Designing a nanobody against a carboxymuconolactone decarboxylase-like protein

The target is a bacterial carboxymuconolactone decarboxylase-like domain-containing protein, or possibly one domain of it: MREADDKVARGKERIEAMGKAFFVEALERNDAEMLKQMESLQDWAGRDGALLARIKTLMSLLGDAILGHAEGVRAIAQRARDQGATEQEIAETVRMAFLCAGLPGLVTGTHAFGK

The starting nanobody, numbered sequentially along its chain, is: QVQLVESGGGLVQAGGSLRLSCAASGRTSSIDVMGWFRQAPGKEREIVGAIFPKSGVTYYADSVRGRVTISRDYAQNTVYLQMNSLKPEDTAVYYCAALRLFFGSSESDPYWYQYWGQGTQVTVSS

The predicted pose of the binder on its target:
């Protein structure tokens, strides 16, 4: 179960006071090394390698679809397009959401197509 | 580390227009989305709109659709918020924010934006 609404309300108040996201400030205060490593892992794992960054972004789209993150699907699909993903590549990724998670994965995955 | 500086706020008459700017510096190449948010006194911070700077694709909240335009100068790492037909209800502190997307995040949720400007006051008189 996601506690996003409660976290969003508390995060908004702290952003006003500090000019940073709640989780960034929390990590800076409580585990600054984790924040540094998170950014480093995103860079290292996300760059072109045996799989191009575009393909890794499509894999993240699939993950968001499987887990029901509809707004995440929309956002990461746009990142994939910015990396050169075609609409056909996005559509095939959404097909995989059906194969991986059935109708819930497909339904959430369709947010990749909408505005 | 990304630093964001807003400018362009001020007092304007209802029906008027205002352009806000947000200059980004630092590690800007990792940023996927620049967002504009606002917070009126006693209310929660809400999205106004967002832009994917690399492509120029934009998203707008329904409450401001048709009255605002977000644009960017990608080479200068700057985004703009043009606001037209301003209403007293638009009075708020306006914030620029930057988001590097990761699993589960989205441009519409302020919770995920990692970097924020200090805000600029916009006051719309009736």
């Amino acid at each position: 179960m996601r506690e996003a609404d409660d976290k969003v309300a508390r995060g908004k108040e702290r952003i006003e006071a500090m000019g940073k996201a709640f989780f960034v400030e929390a990590l800076e205060r409580n585990d600054a090394e984790m924040l540094k490593q998170m950014e480093s892992l995103q860079d290292w794992a996300g760059r072109d390698g045996a799989l191009l960054a575009r393909i890794k972004t499509l894999m993240s789209l699939l993950g968001d679809a499987i887990l029901g993150h509809a707004e995440g699907v929309r956002a990461i699909a746009q990142r994939a397009r910015d990396q050169g993903a075609t609409e056909q590549e996005i559509a095939e990724t959404v097909r995989m959401a059906f194969l991986c998670a059935g109708l819930p994965g497909l339904v959430t995955g369709t947010h990749a197509f909408g505005k | 580390q990304v630093q964001l500086v807003e400018s362009g706020g001020g007092l304007v008459q209802a029906g008027g227009s205002l352009r806000l700017s947000c200059a980004a510096s630092g590690r800007t190449s990792s940023i996927d989305v620049m967002g504009w948010f606002r917070q009126a006194p006693g209310k929660e911070r809400e999205i106004v709109g967002a832009i994917f700077p690399k492509s120029g694709v934009t998203y707008y909240a329904d409450s401001v659709r048709g009255r605002v335009t977000i644009s960017r100068d990608y080479a200068q790492n700057t985004v703009y918020l043009q606001m037209n037909s301003l209403k007293p209800e638009d009075t708020a502190v306006y914030y620029c924010a930057a988001l590097r997307l990761f699993f589960g995040s989205s441009e519409s949720d302020p919770y995920w934006y990692q970097y924020w400007g200090q805000g600029t006051q916009v006051t719309v008189s009736s």

All structures and binding effects here are predictions from computer-generated interfaces, not measurements.

Problem: The starting nanobody is our baseline. What happens when its CDR3 loop takes Leu101Lys and Tyr111Gln together?

Solution: The mutant scores far below the baseline, and no reliable binding pose is predicted. In the baseline, Leu101 rests against the target's Ala75, Ile76 and Arg79, with a backbone hydrogen bond to Arg79, while Tyr111 lies on the target's Lys7. Lysine may be ill suited to a partly nonpolar patch beside an arginine, but either mutation could be responsible. Both are dropped.

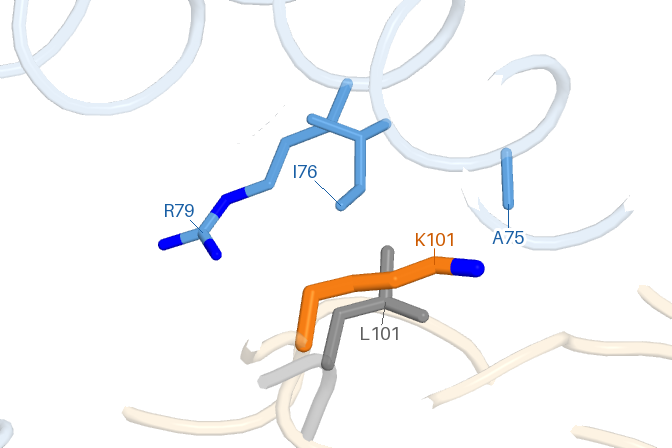
Leu101Lys is shown near Ala75, Ile76 and Arg79, with the old side chain gray, the new one orange and target residues blue. In every panel, a dashed line is a polar contact in that particular model; the text goes by what most predictions agree on, which may be fewer bonds.

Problem: How does the nanobody fare with Ser29Phe in CDR1 and Phe103Pro in CDR3?

Solution: This pair scores above the baseline and is carried forward. Position 29 has no consistent contact with the target before or after. Phe103 packs against the target's Gly63, Asp64, Leu67 and His69, whereas proline only grazes Ser60, Asp64 and Ile76, so the contacts do not explain the gain. Proline restricts the backbone and may favor a useful loop shape, though we cannot divide the credit between the mutations.

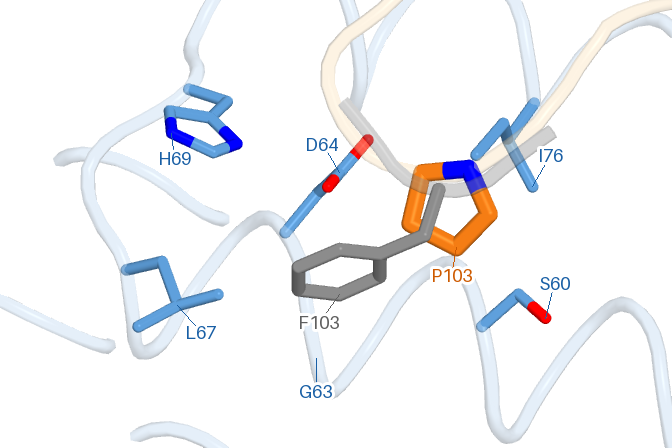
Phe103Pro is shown with the target's Ser60, Gly63, Asp64, Leu67, His69 and Ile76.

Problem: What does an aromatic ring do at position 101, in Leu101Tyr?

Solution: It puts the mutant far below the baseline, without a dependable pose. Leucine here sits against Ala75 and Arg79 on a target helix. Tyrosine is longer, more rigid and tipped with a hydroxyl, so we can infer that this spot prefers a compact, nonpolar side chain. Leucine stays.

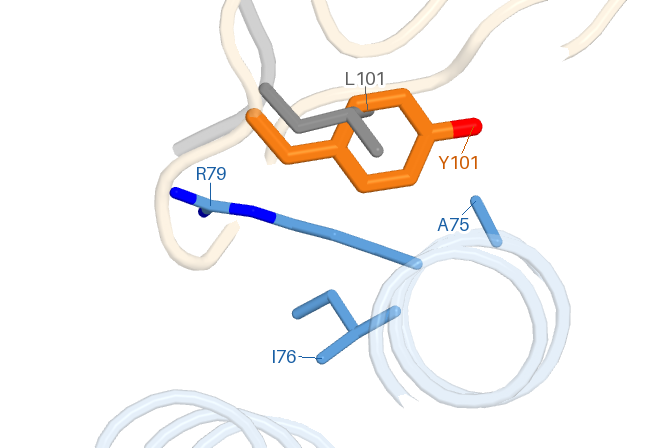
Leu101Tyr is shown beside the target's Ala75, Ile76 and Arg79.

Problem: Now take Pro103Lys. How does a flexible, charged residue compare with proline?

Solution: Lysine scores below the baseline. It trades proline's light touch on the target's Ser60, Asp64 and Ile76 for packing on Leu67. Elsewhere, the nanobody's Leu101 gains a backbone hydrogen bond to the target's Arg79, while its Gln114 loses contact with the target's Phe23. Loop shape may matter more here than side-chain reach, and proline is kept.

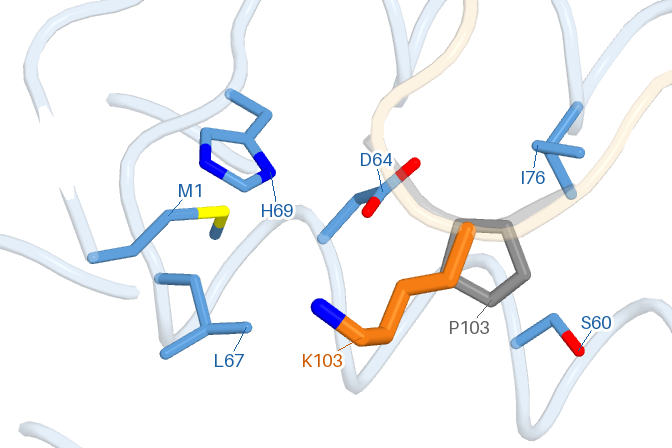
Pro103Lys is shown with target residues including Ser60, Asp64, Leu67, His69 and Ile76.

Problem: Further along CDR3, what is the effect of Tyr113Leu?

Solution: The score falls far below the baseline, and the model finds no convincing pose. Tyr113 only brushes the target's Ala21, too little to account for such a loss. Its ring may instead support the fold of CDR3, and it remains in place.

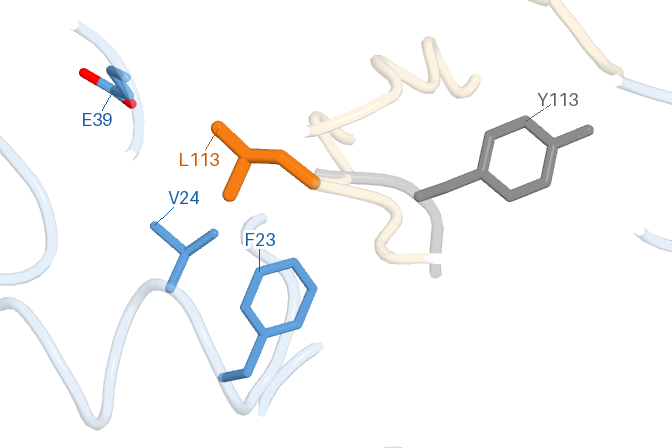
Tyr113Leu is laid onto the earlier design's pose, near the target's Phe23, Val24 and Glu39.

Problem: Suppose Tyr59Lys in CDR2 is combined with Leu101Tyr. What follows?

Solution: The combination scores far below the baseline, again with no trustworthy pose, and is discarded. Tyr59 has no lasting target contact, while Leu101 packs on the target's Ala75 and Arg79. Leu101Tyr alone already produces a loss like this, so we learn little about lysine at 59.

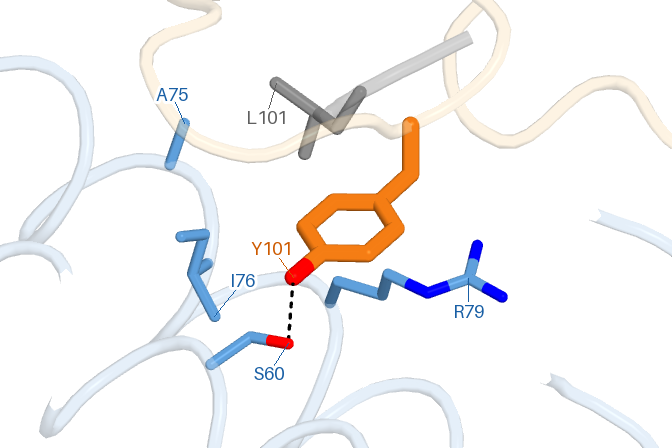
Leu101Tyr is shown with the target's Ser60, Ala75, Ile76 and Arg79.

Problem: Where does Ser55His, in CDR2, leave the design?

Solution: Below the baseline. Serine hydrogen-bonds to the target's Asp82. Histidine merely packs against that aspartate and bonds to the backbone of the target's Arg81 instead. A small hydroxyl seems the better partner for Asp82 in this tight turn, so serine is retained.

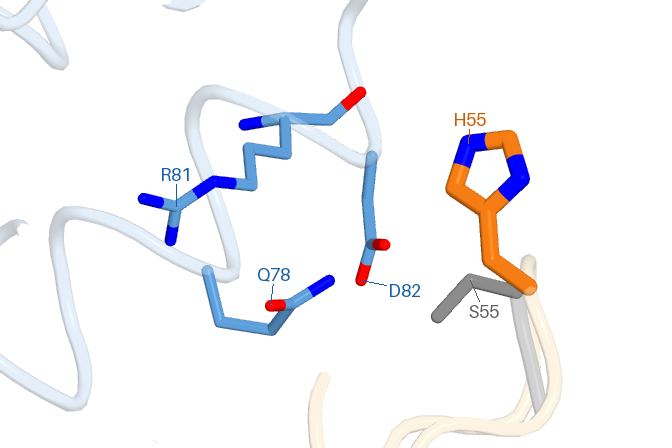
Ser55His is shown beside the target's Gln78, Arg81 and Asp82.

Problem: Staying in CDR2, what should we expect of Phe52Asn?

Solution: This mutant lands far below the baseline and cannot be placed on the target with confidence. Phe52 lies against the target's Gln78. Asparagine could in principle hydrogen-bond with a glutamine, but it gives up a broad nonpolar face, which is probably what the position needs. The mutation is dropped.

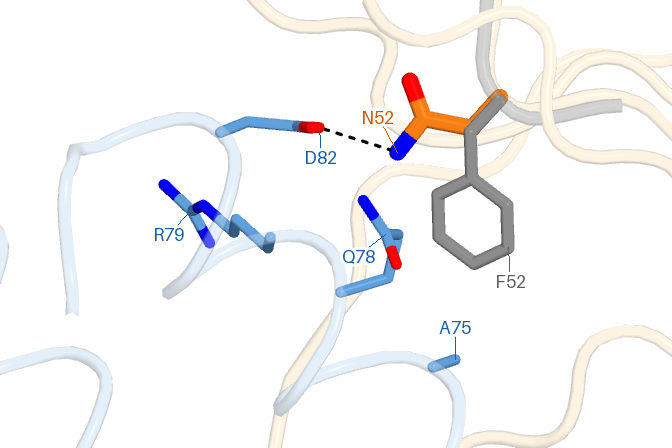
Phe52Asn is shown with the target's Ala75, Gln78, Arg79 and Asp82.

Problem: And if the nanobody takes Phe52Leu together with Pro103Ala?

Solution: It scores far below the baseline, with no reliable pose. Leucine keeps position 52 nonpolar but removes the ring lying on the target's Gln78. Alanine frees the backbone where proline skims the target's Ser60, Asp64 and Ile76. Either could be costly, and neither is kept.

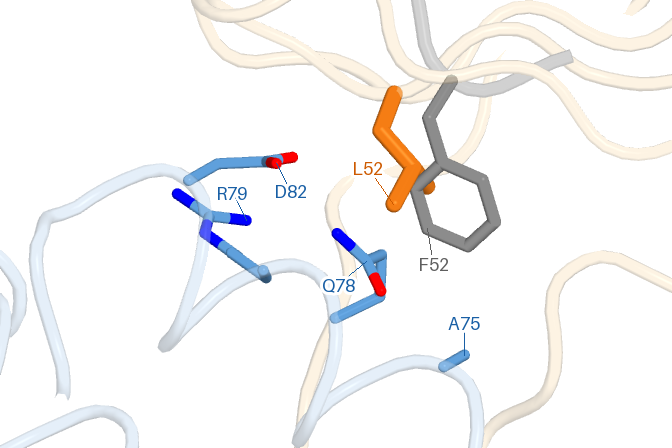
Phe52Leu is shown near the target's Ala75, Gln78, Arg79 and Asp82.

Problem: How do Tyr111Leu and Gln114Glu, both in CDR3, perform as a pair?

Solution: Together they score below the baseline and are set aside. Tyr111 lightly touches the target's Ala21, Phe22 and Phe23, while leucine reaches only Phe23. Glu114 preserves glutamine's backbone hydrogen bond with the target's Ala21 and its packing on Phe23 and Val24. The nanobody's Phe52 gains contact with the target's Ala75, but its Phe102 loses Phe23. Thinner cover over this nonpolar patch, or a charge placed against it, could explain the drop.

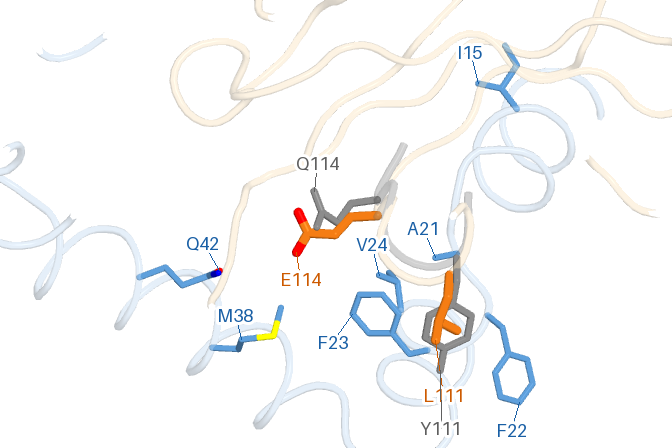
Gln114Glu and Tyr111Leu are shown with target residues including Ala21, Phe22, Phe23 and Val24.

Problem: Back in CDR1, what comes of Asp32Tyr?

Solution: The mutant scores above the baseline and replaces it. Asp32 packs against the target's Arg79 and forms a salt bridge with it, whereas tyrosine makes no stable target contact. The nanobody's Arg27 also loses its salt bridge to the target's Asp43. In exchange, the nanobody's Phe52 now packs on the target's Arg79 and Asp82, its Lys54 gains a backbone hydrogen bond to Asp82, and its Arg100 no longer sits near the like charge of Arg79. The benefit appears indirect, with CDR2 settling more closely onto the helix. A salt bridge is not always worth preserving.

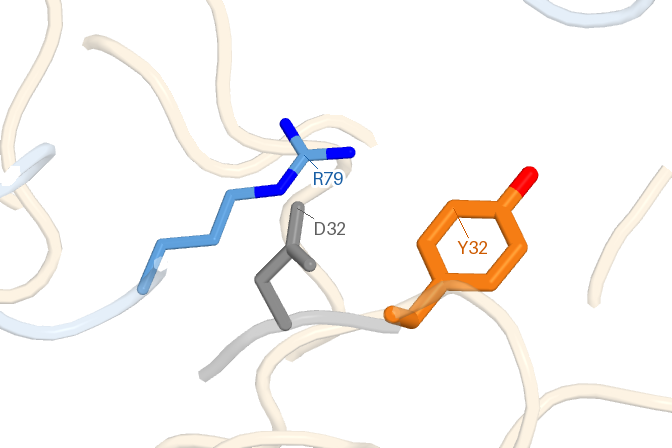
Asp32Tyr is shown with the target's Arg79.

Problem: What does a positive charge nearby do, in Ser30Arg?

Solution: The score is about level with the baseline, so serine stays. Neither residue holds a contact with the target. Elsewhere, the nanobody's Tyr111 and Trp112 pick up packing on the target's Gly11 and Phe23, respectively. Its Gln114 and Trp116 lose backbone hydrogen bonds to the target's Ala21 and Gly19, and Trp116 leaves Lys20. These shifts may simply cancel.

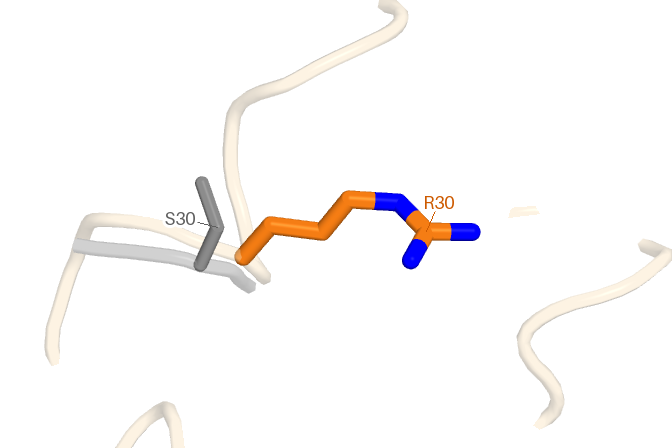
Ser30Arg is shown with no target residue close enough to draw.

Problem: How does a larger ring compare at position 52, in Phe52Trp?

Solution: Tryptophan scores below the baseline. It covers the same target residues as phenylalanine, Gln78, Arg79 and Asp82, but the nanobody's Ser55 and Gly56 lose hydrogen bonds to Asp82. The extra bulk probably nudges the CDR2 turn out of position. Phenylalanine, which remains, seems to offer enough surface without crowding.

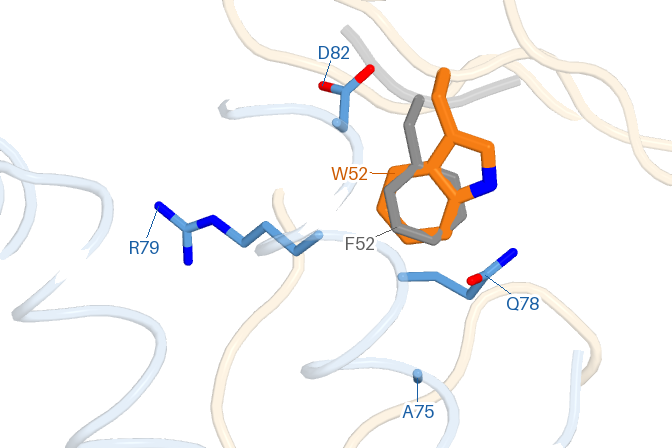
Phe52Trp is shown against the target's Ala75, Gln78, Arg79 and Asp82.

Problem: What changes when Val57Thr swaps a methyl group for a hydroxyl in CDR2?

Solution: The mutant scores about the same as the baseline and is not adopted. Valine packs on the target's Gln78, Arg81 and Asp82, with a backbone hydrogen bond to Asp82. Threonine keeps the Asp82 contacts and adds a side-chain hydrogen bond there, but gives up Gln78 and Arg81. The polar gain plausibly offsets the lost packing.

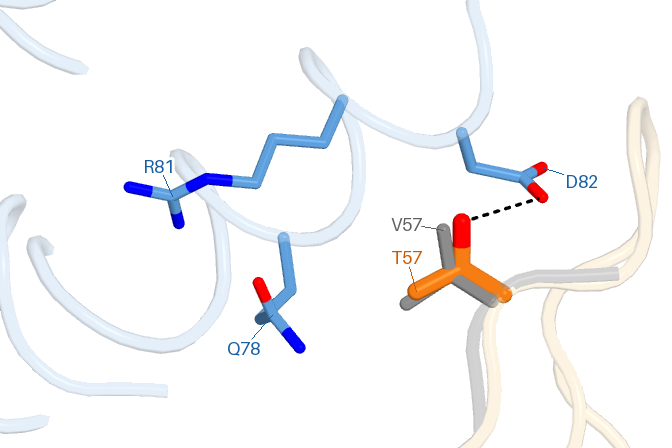
Val57Thr is shown beside the target's Gln78, Arg81 and Asp82.

Problem: What about Pro53His, in the same loop?

Solution: Histidine sends the score far below the baseline, and no credible pose emerges. Pro53 makes only glancing contact with the target's Asp82, which hardly explains the result. It more likely shapes the turn that presents neighboring backbone groups to that aspartate. Proline is kept.

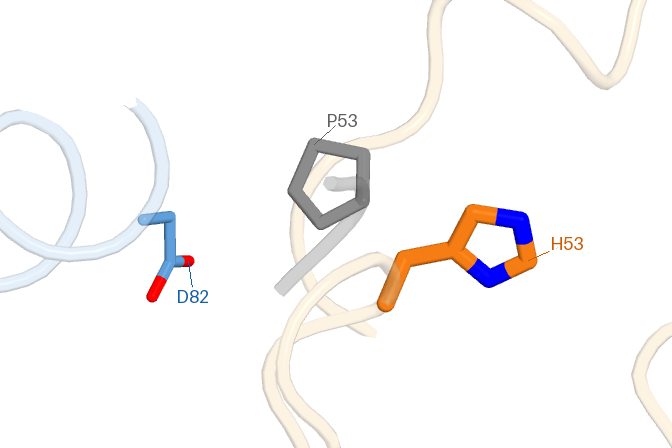
Pro53His is shown near the target's Asp82.

Problem: How does shortening an acidic side chain in CDR3, with Glu107Asp, affect the design?

Solution: It scores roughly even with the baseline, and glutamate stays. Both acids form a salt bridge with the target's Arg74. The nanobody's Ser106 loses a hydrogen bond to Arg74, while its Thr58 gains a backbone bond to the target's Gln78 and its Arg100 adds contacts with the target's Glu39 and Gln42. Either length appears able to serve.

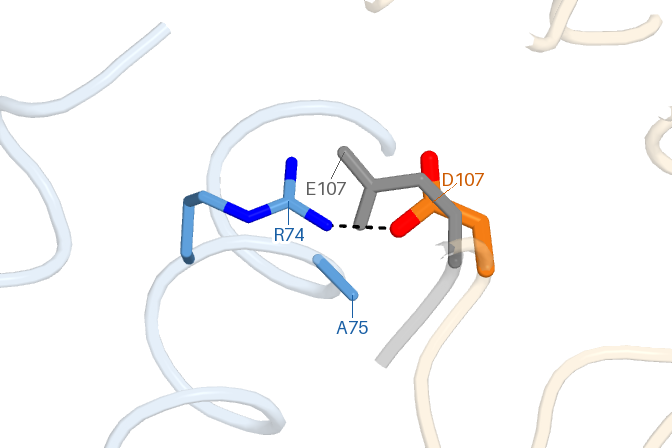
Glu107Asp is shown with the target's Arg74 and Ala75.

Problem: Next door, what is the result of Ser108Lys?

Solution: Lysine scores above the baseline and is carried forward. Serine hydrogen-bonds to the target's Glu71. Lysine instead lies along the target's Arg74 and reaches the backbone of the target's Lys115 with a hydrogen bond. The nanobody's Arg27 regains its salt bridge to the target's Asp43, while its Val57 loses contact with the target's Gln78. The new contacts apparently outweigh having a like charge near Arg74, perhaps helped by the nanobody's neighboring Glu107.

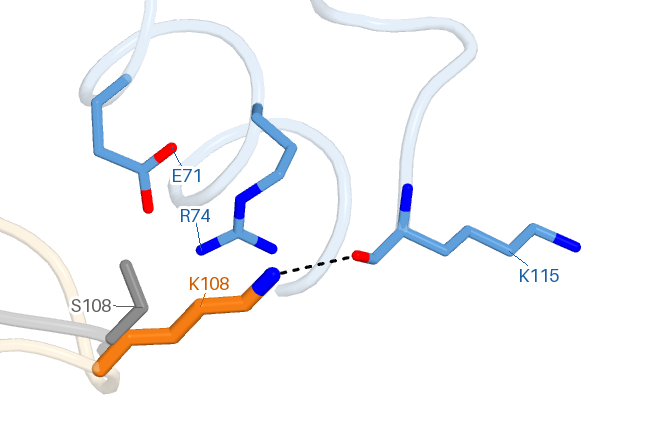
Ser108Lys is shown with the target's Glu71, Arg74 and Lys115.

The best design overall carries Ser29Phe, Asp32Tyr, Phe103Pro and Ser108Lys. It scores far above the starting nanobody, and its interface is predicted with confidence. Its sequence is: QVQLVESGGGLVQAGGSLRLSCAASGRTFSIYVMGWFRQAPGKEREIVGAIFPKSGVTYYADSVRGRVTISRDYAQNTVYLQMNSLKPEDTAVYYCAALRLFPGSSEKDPYWYQYWGQGTQVTVSS

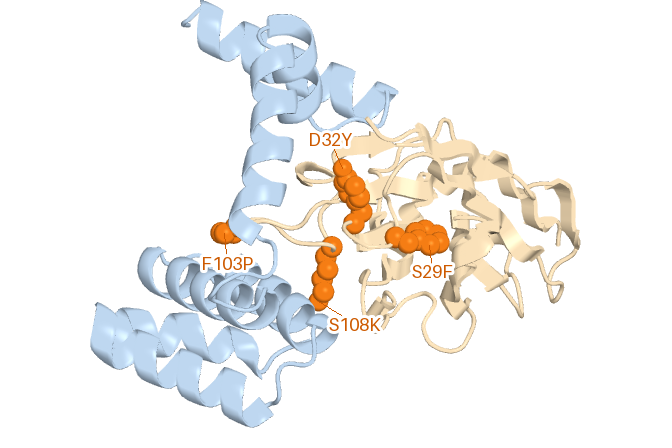
The whole final complex is shown with the target pale blue, the nanobody pale orange and the side chains that differ from the start as orange spheres.

What, then, does this target want from a binder? The predictions favor a close fit along its helix from Glu71 to Asp82. The nanobody supplies a compact, nonpolar Leu101 against Ala75, Ile76 and Arg79, and a medium-sized aromatic Phe52 across Gln78, Arg79 and Asp82. Its CDR2 turn surrounds Asp82 with hydrogen bonds, which calls for proline at 53, a small serine at 55 and valine or threonine at 57. Near the target's Arg74, the favored pairing is an acid at 107 and a long lysine at 108.

Beyond that helix, the nanobody's Arg27 and Arg100 pair with the target's Asp43, while its Phe102 and Gln114 cover the target's Phe23, although none of these is mutated alone. The predictions also favor Tyr32, Pro103 and Tyr113, which hardly touch the target and may act through loop shape. They disfavor tyrosine at 101, a small polar or oversized residue at 52, histidine at 53 or 55, lysine at 103 and leucine at 113.